Substitutions in an antibody Fv against a nuclear transport factor 2 family protein

The surface covered by this antibody Fv lay on a nuclear transport factor 2 family protein from Alphaproteobacteria and had two parts. One was the end of a helix and the loop leaving it. The other was a neighbouring loop that presented a lysine and an aspartate between two prolines. All structures and outcomes described here were computed predictions, and none was tested experimentally.

Target sequence: MPDAAEPDYDHLLRANLERVFNQRDGDARAAALAELYVDAPVMYEPDAIVEGRAAISAVAGALLERFGPDFVFTPDGPAVGHHGLGTLHWHAGPKDGPIAVTGADVAQITDGRIARLWVLLNPPAG

Starting Fv: VH: QITLKESGPTLVKPTQTLTLTCTVSGFSLTKVRVNWIRQPPGKALEWLGVIYSDGDTRYNAAFMSRLTITKDNSKNQVVLTMNNMDPVDTATYYCARRDQGSIAYVFAYWGQGTLVTVSS VL: DIQMTQSPSSLSASVGDRVTITCKASQDIYNNLAWYQQKPGKAPKLLIYDASSRYTGVPDRFSGSGYGTDFTFTISSLQPEDIATYFCQQFSIKNITFGQGTKLEIK

Folding the sequences together gives this model.
Amino acid sequence: MPDAAEPDYDHLLRANLERVFNQRDGDARAAALAELYVDAPVMYEPDAIVEGRAAISAVAGALLERFGPDFVFTPDGPAVGHHGLGTLHWHAGPKDGPIAVTGADVAQITDGRIARLWVLLNPPAG
Amino acid sequence: QITLKESGPTLVKPTQTLTLTCTVSGFSLTKVRVNWIRQPPGKALEWLGVIYSDGDTRYNAAFMSRLTITKDNSKNQVVLTMNNMDPVDTATYYCARRDQGSIAYVFAYWGQGTLVTVSS
Amino acid sequence: DIQMTQSPSSLSASVGDRVTITCKASQDIYNNLAWYQQKPGKAPKLLIYDASSRYTGVPDRFSGSGYGTDFTFTISSLQPEDIATYFCQQFSIKNITFGQGTKLEIK
Repeated sequence: MPDAAEPDYDHLLRANLERVFNQRDGDARAAALAELYVDAPVMYEPDAIVEGRAAISAVAGALLERFGPDFVFTPDGPAVGHHGLGTLHWHAGPKDGPIAVTGADVAQITDGRIARLWVLLNPPAG
Repeated sequence: QITLKESGPTLVKPTQTLTLTCTVSGFSLTKVRVNWIRQPPGKALEWLGVIYSDGDTRYNAAFMSRLTITKDNSKNQVVLTMNNMDPVDTATYYCARRDQGSIAYVFAYWGQGTLVTVSS
Repeated sequence: DIQMTQSPSSLSASVGDRVTITCKASQDIYNNLAWYQQKPGKAPKLLIYDASSRYTGVPDRFSGSGYGTDFTFTISSLQPEDIATYFCQQFSIKNITFGQGTKLEIK
């Protein structure tokens, strides 16, 4: 039996991918952010620092709008983590289409919720 | 060689149901999605919907109440069913697909189209 | 829904002319725009995708540019076989829509 409750990194990071970054309904996405994230989270992207749940929701929505109606993030195996740091590798692209991008989410977890999220993008193939 | 070909009736009466078949060759319906697009005479193309490799569908909201797309993977056939036809539905109907190597939602391969006239 | 407004609706030009056609989107579509050629009685042919990328086998006299809401399609030197109607097409989170077309004729 665990000595202290470790967060379920796989559940949390998969839920973030599916219920936030794959979620096209803005109300459902906001509800998921309220469940999965701390009150004042920060997301680090290569070109931006995104502060707060509402800003993260807007970024996820704009990304899905930009990449089209069936663009989807797919996890590449389970998330792993320890000591409040978790990571999930993923790939993304249109359904039934080529992989457009691959990367990883790295999350700092506080009290079972995402406090900080680094979105790491692999360089393009080729 | 990738081909798509539409077949079905060329004349339909108002209120009747249209059924069109797209027969494909040179690719597998288990791996590639297929779209239906129509063009009323002298007007813009209208995207109707898509069937994905796994059988899921998406429809244009303007048509979704009367539109069904199905397929038979073993027969290489994609079927469009549109209920309650009206003279405004007179159009050339195309099946089309994207280039498998592109992320863009664009149509690189088209059937030759079939004109469906809706009149009494 | 995103509206695509294409200009002009028709145009006449001479062989060798530079031809320019525009599409304007009612909201930001980034570079999610394509151009098609359609000859009478035929299916559309994809020419340009991602606003500016030529599809395989498309001659280099065809080009596209733009980002956001304003897009331009250009034929640098019109050829007799370019008589056709040209359409833009966008895609978005909800739908795919097409411009109404520009009919191109040779003088």

Binder residues carry H: for the heavy chain or L: for the light, target residues have no prefix, and numbering is sequential along each chain. At the start, the light chain lay against E65, R66 and G68, while the heavy chain covered P69, D70 and the stretch from P94 to A100. Each mutant was made from, and compared with, the best design so far, called the baseline.

1. H:R98N replaced a CDR-H3 arginine that only grazed P94, D96, G97 and P98. With this substitution applied, predicted binding went down sharply. The mutant had no reliable bound orientation, and such light contacts hardly explained the loss, although the arginine's reach and charge may have suited a site containing D70 and D96.

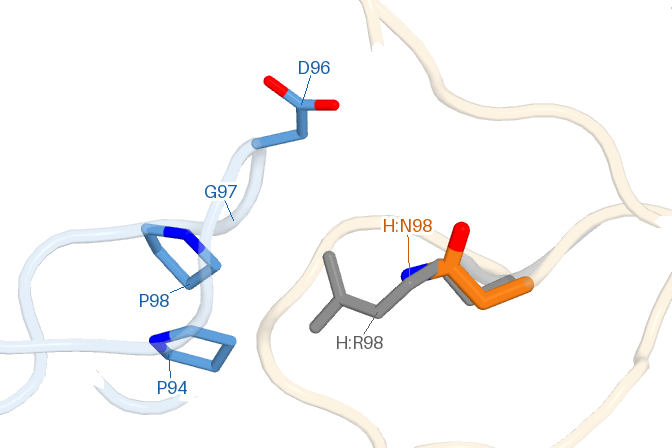
H:R98N beside P94, D96, G97 and P98, with the old side chain gray, the new one orange and target residues blue. Only one of the repeated predictions is pictured each time, with dashes for its possible hydrogen bonds; only those that persist from model to model count as bonds in the text.

2. H:I103P changed a CDR-H3 isoleucine that rested on P94, P98 and A100. Carrying proline, the Fv was predicted to bind worse than the baseline. Its placement became uncertain. Proline restricts the backbone and projects less far than isoleucine, so it probably covered this nonpolar patch less well.

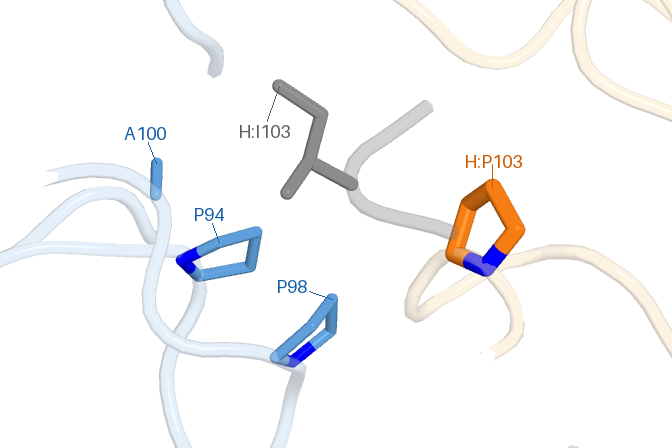
H:I103P with target residues P94, P98 and A100.

3. H:D56Y and L:F91S altered a CDR-H2 aspartate salt-bridged to K95 and a CDR-L3 phenylalanine lying against G68. Modelled binding afterwards was far worse than that of the baseline, and no dependable complex emerged. Losing a charged partner for K95 was a plausible cause, but the two effects could not be separated.

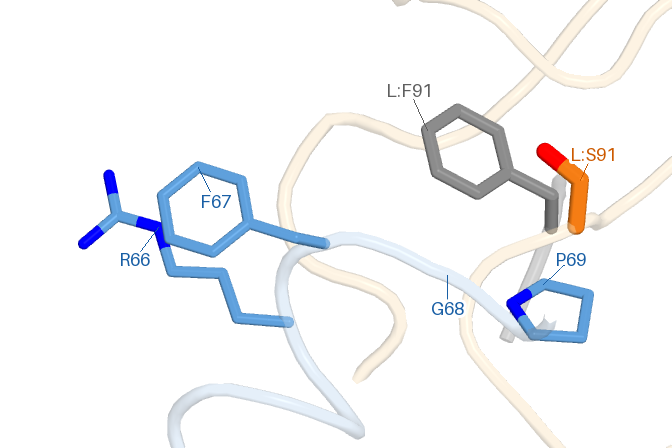
L:F91S with R66, F67, G68 and P69.

4. H:Y105F removed the hydroxyl from a CDR-H3 ring that sat against P69 and D70. In this mutant, predicted recognition of the target was essentially intact, and the baseline was kept. Phenylalanine made the same contacts, and H:R58 gained a hydrogen bond to the P69 backbone. The ring apparently did the packing, with little need for the hydroxyl.

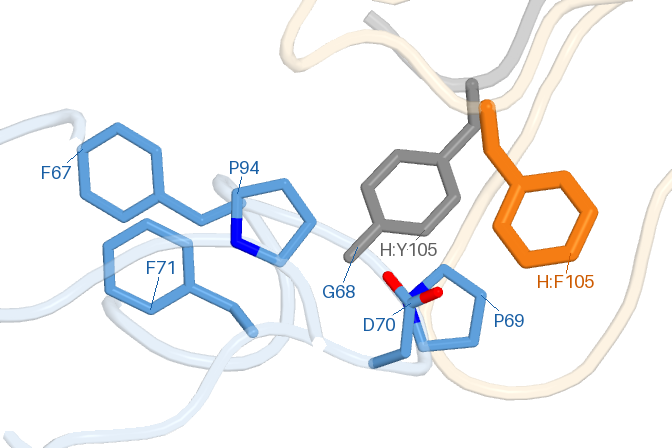
H:Y105F with the target segment F67 to F71 and P94.

5. H:K31R and H:S53N changed a CDR-H1 lysine that brushed D96 and a CDR-H2 serine that hydrogen-bonded to D96 through both backbone and side chain. With both applied, computed binding fell steeply, and the Fv could not be placed with confidence. The larger asparagine may have disturbed the close fit around D96, though the arginine could also have contributed.

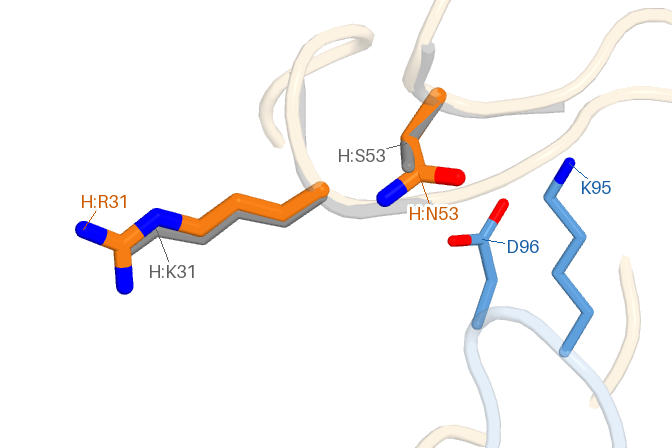
H:S53N and H:K31R near K95 and D96, superimposed on the earlier design's pose.

6. H:D56I and L:Y30R replaced an aspartate paired with K95 and a CDR-L1 tyrosine leaning on R66. Carrying these, the Fv was expected to bind far worse than the baseline. There was no trustworthy pose to inspect. Either substitution could have been responsible, since one removed a negative charge beside a lysine and the other put a positive charge beside an arginine.

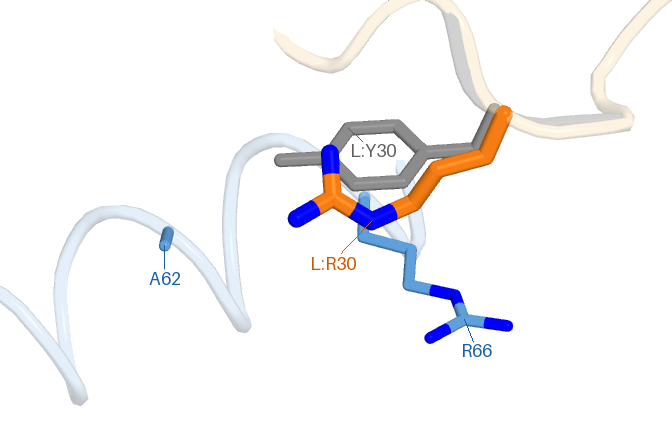
L:Y30R near A62 and R66, overlaid on the earlier design's pose.

7. H:Y105T and L:F91L removed two aromatic rings, the first against P69 and D70 and the second against G68. Predicted binding after the pair was much poorer than the baseline's, with no well-defined docking. A short, branched threonine probably could not cover P69 as a ring did, but its share of the loss was not isolated.

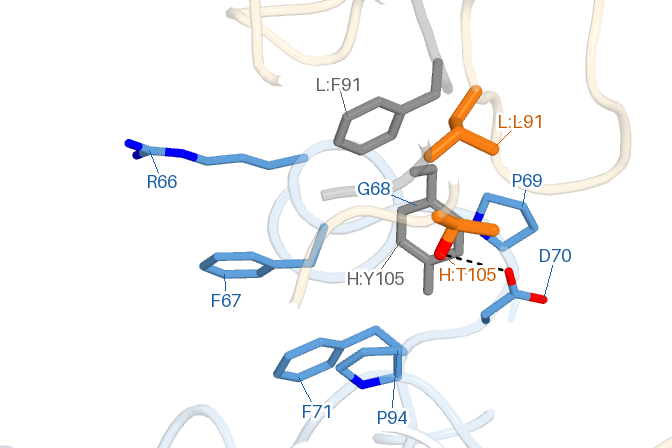
H:Y105T and L:F91L with the segment R66 to F71 and P94.

8. H:S53K and H:Y105L exchanged the serine bonded to D96 and the ring over P69 and D70. In this mutant, modelled recognition was far poorer, and the binding mode was unresolved. Lysine complements aspartate in charge but may have been too long for the serine's place, while leucine lacks a flat face to lay against proline.

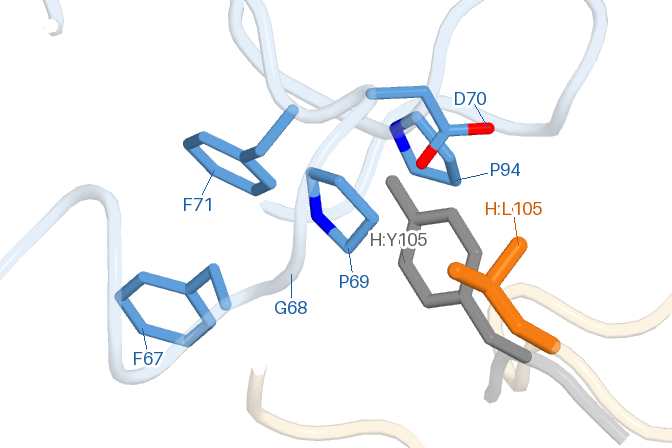
H:Y105L with the segment F67 to F71 and P94.

9. H:Y52K replaced a CDR-H2 tyrosine that touched D70, K95 and D96. With lysine there, predicted binding dropped heavily, and no convincing pose remained. The tyrosine had spanned both target loops, and a flexible lysine presumably could not replace that broad surface, even with two aspartates nearby.

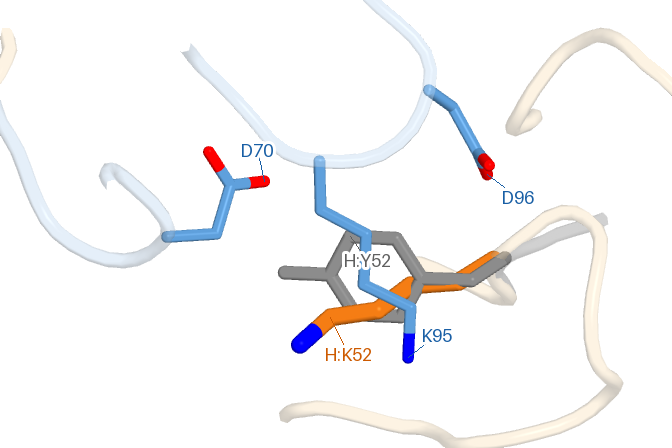
H:Y52K near D70, K95 and D96, superimposed on the earlier design's pose.

10. H:S102L enlarged a CDR-H3 serine in glancing contact with P98. Carrying leucine, the Fv was predicted to bind better, and this mutant became the baseline. The leucine still only skimmed P98, and H:I103 no longer packed against that proline. The contacts did not explain the gain, though a shift in the loop's preferred shape was possible.

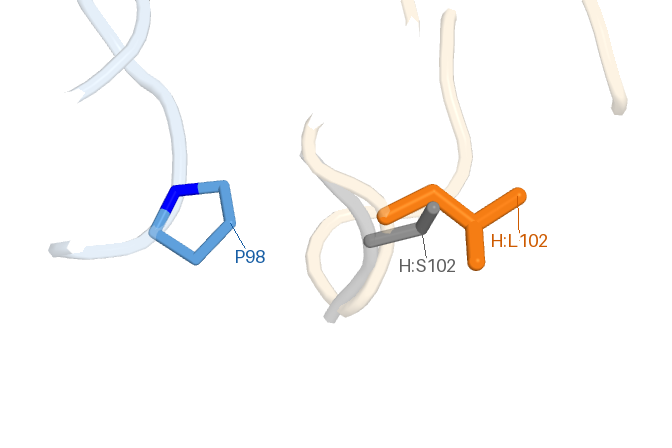
H:S102L beside target residue P98.

11. L:N32Q and L:I93S changed a CDR-L1 asparagine hydrogen-bonded to the R66 backbone and a CDR-L3 isoleucine packed against E65. Computed binding was then far worse than that of the new baseline. Glutamine kept the hydrogen bond, but serine gave up E65 and merely grazed P69, while H:Y52 lost its packing on D96. Reduced packing seemed a likely cause, although the longer glutamine might also have shifted the interface.

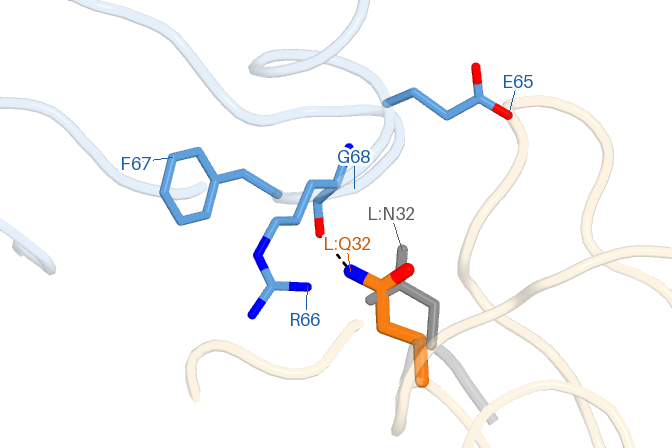
L:N32Q with E65, R66, F67 and G68.

12. H:S53V changed only the serine whose backbone and hydroxyl both held D96. In this mutant, predicted recognition was much poorer, and the Fv found no reliable position. Valine has no hydroxyl and branches close to the backbone. The result suggested that D96 needed a small polar partner here, consistent with the pairs containing asparagine or lysine at this position.

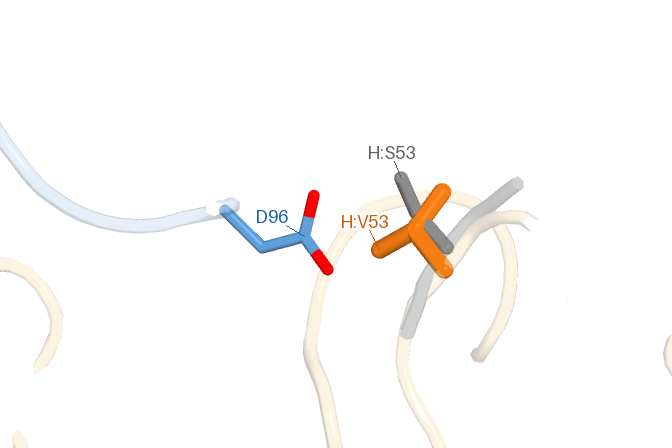
H:S53V beside target residue D96.

13. H:K31E and H:I103Y replaced the lysine at the edge of D96 and the isoleucine now resting on P94 and A100. With both applied, modelled binding went down a long way, leaving the pose uncertain. Glutamate may have repelled D96, or tyrosine may have been too bulky for the small nonpolar patch.

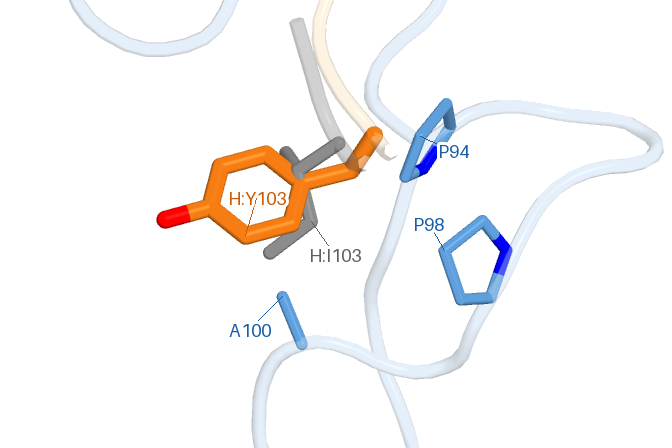
H:I103Y with P94, P98 and A100.

14. L:Y30E put an acid in place of the tyrosine lying against R66. Carrying it, the Fv was predicted to bind far worse than the baseline. No dependable structure showed whether the opposite charges could pair. Together with the mutant containing L:Y30R, this suggested that a ring laid along the arginine suited the position better than either charge.

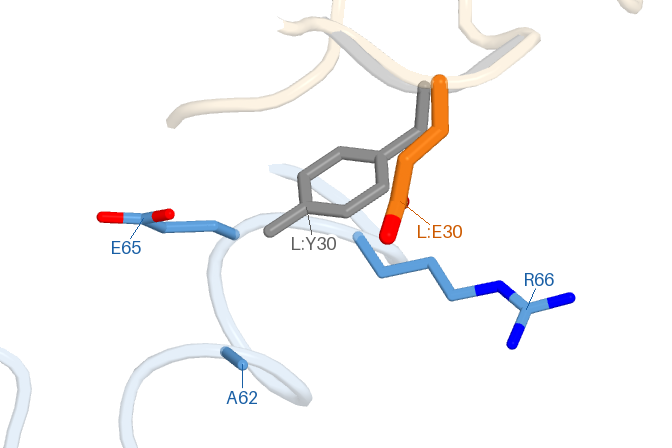
L:Y30E near A62, E65 and R66, overlaid on the earlier design's pose.

15. H:V32N and L:F91G changed a CDR-H1 valine that scarcely reached D96 and the phenylalanine against G68. Predicted binding after the pair was better than that of the baseline, and both were carried forward with H:S102L. The asparagine made no persistent target contact, the glycine lightly touched G68 and P69, and H:R98 gained a salt bridge to D70. Removing the ring may have let the loops settle into that pairing, but neither substitution was tested alone. The ring was evidently dispensable in this setting, so the losses in mutants 3 and 7 may have owed more to their heavy-chain substitutions.

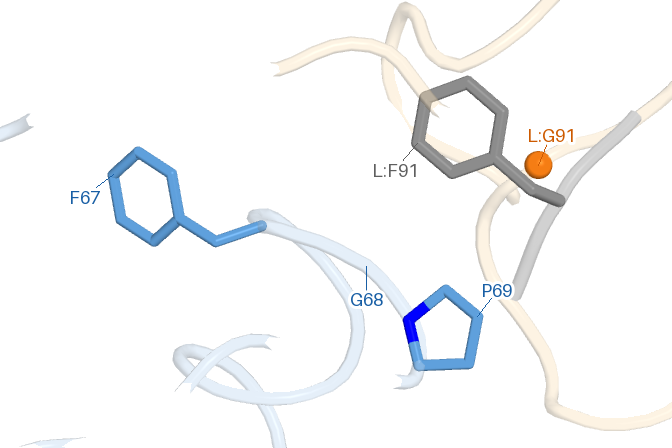
L:F91G with F67, G68 and P69.

16. H:Y105K and L:N32R replaced the ring over P69 and D70 and the asparagine that now bonded to the backbones of both E65 and R66. In this mutant, computed recognition was far poorer, with no credible bound arrangement. Lysine probably lost the ring's packing, and arginine may have been too long for the site at the helix end. Their contributions could not be told apart.

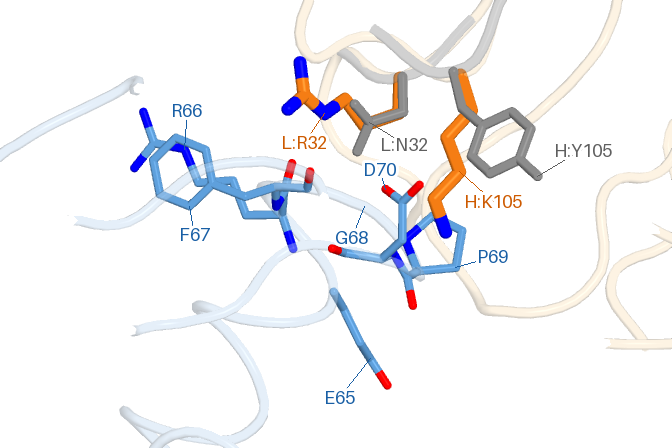
L:N32R and H:Y105K along E65 to D70, superimposed on the earlier design's pose.

17. H:R33G and L:K94N replaced a CDR-H1 arginine and a CDR-L3 lysine. The arginine formed a salt bridge with D70, hydrogen-bonded to the K95 backbone and lay against D96, whereas the lysine just brushed P69. With both applied, predicted binding went up, and the mutant became the baseline. Glycine made a backbone hydrogen bond to D96, and asparagine stayed in marginal contact with P69. With H:R98 already paired to D70, a second arginine may have been redundant, and its removal may have let D96 approach the main chain. The gain could only be assigned to the pair.

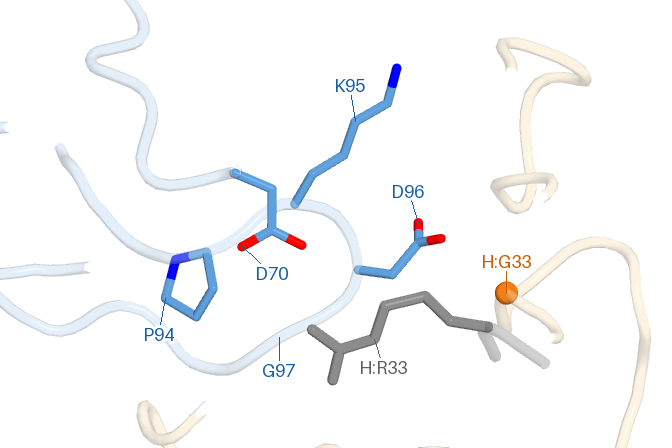
H:R33G with D70, P94, K95, D96 and G97.

The best design overall was mutant 17, which carried H:V32N, H:R33G, H:S102L, L:F91G and L:K94N. It was predicted to bind far better than the starting Fv, and its interface was modelled with confidence.

Final Fv: VH: QITLKESGPTLVKPTQTLTLTCTVSGFSLTKNGVNWIRQPPGKALEWLGVIYSDGDTRYNAAFMSRLTITKDNSKNQVVLTMNNMDPVDTATYYCARRDQGLIAYVFAYWGQGTLVTVSS VL: DIQMTQSPSSLSASVGDRVTITCKASQDIYNNLAWYQQKPGKAPKLLIYDASSRYTGVPDRFSGSGYGTDFTFTISSLQPEDIATYFCQQGSINNITFGQGTKLEIK

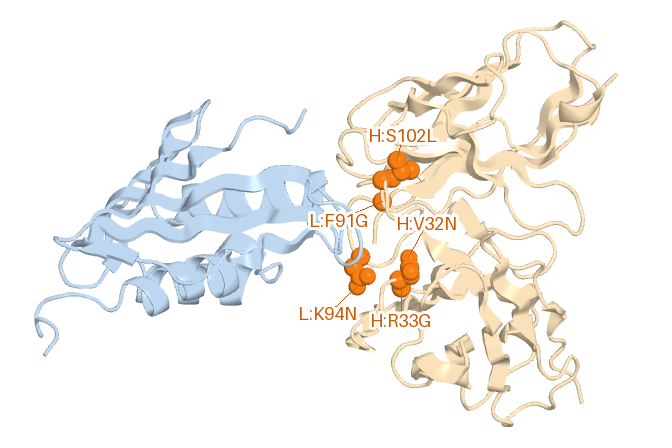
The whole final complex, with the target pale blue, the binder pale orange and side chains that differ from the start as orange spheres.

The predictions favored a binder that gave the target's charged loop residues well-placed partners. K95 was met by the acids H:D54 and H:D56, and D70 by the long, basic H:R98. D96 took hydrogen bonds from the small H:S53 and the H:G33 backbone, while H:Q100 bonded to its main chain. The ring of H:Y52 lay across all three target residues and, in the final design, also hydrogen-bonded to D70.

Around this centre, the models favored an aromatic ring at H:105 over P69, with tyrosine and phenylalanine about equal, and an aliphatic isoleucine at H:103 against P94 and A100. The helix end was held by packing from L:Y30 and L:I93 and by hydrogen bonds from L:N32 and L:S92 to its backbone. Leucine was preferred to serine at H:102 for reasons the contacts left open. Glycines at H:33 and L:91 each came in a favored pair, suggesting that a side chain could touch the target and still be expendable.

The predictions disfavored shortening H:R98 to asparagine, putting proline at H:103, enlarging H:S53, and trading the rings of H:Y52 or L:Y30 for charges, even charges opposite to those nearby on the target. Removing the acid at H:56 or the ring at H:105, or lengthening L:N32, also accompanied large predicted losses, although that evidence came only from double mutants.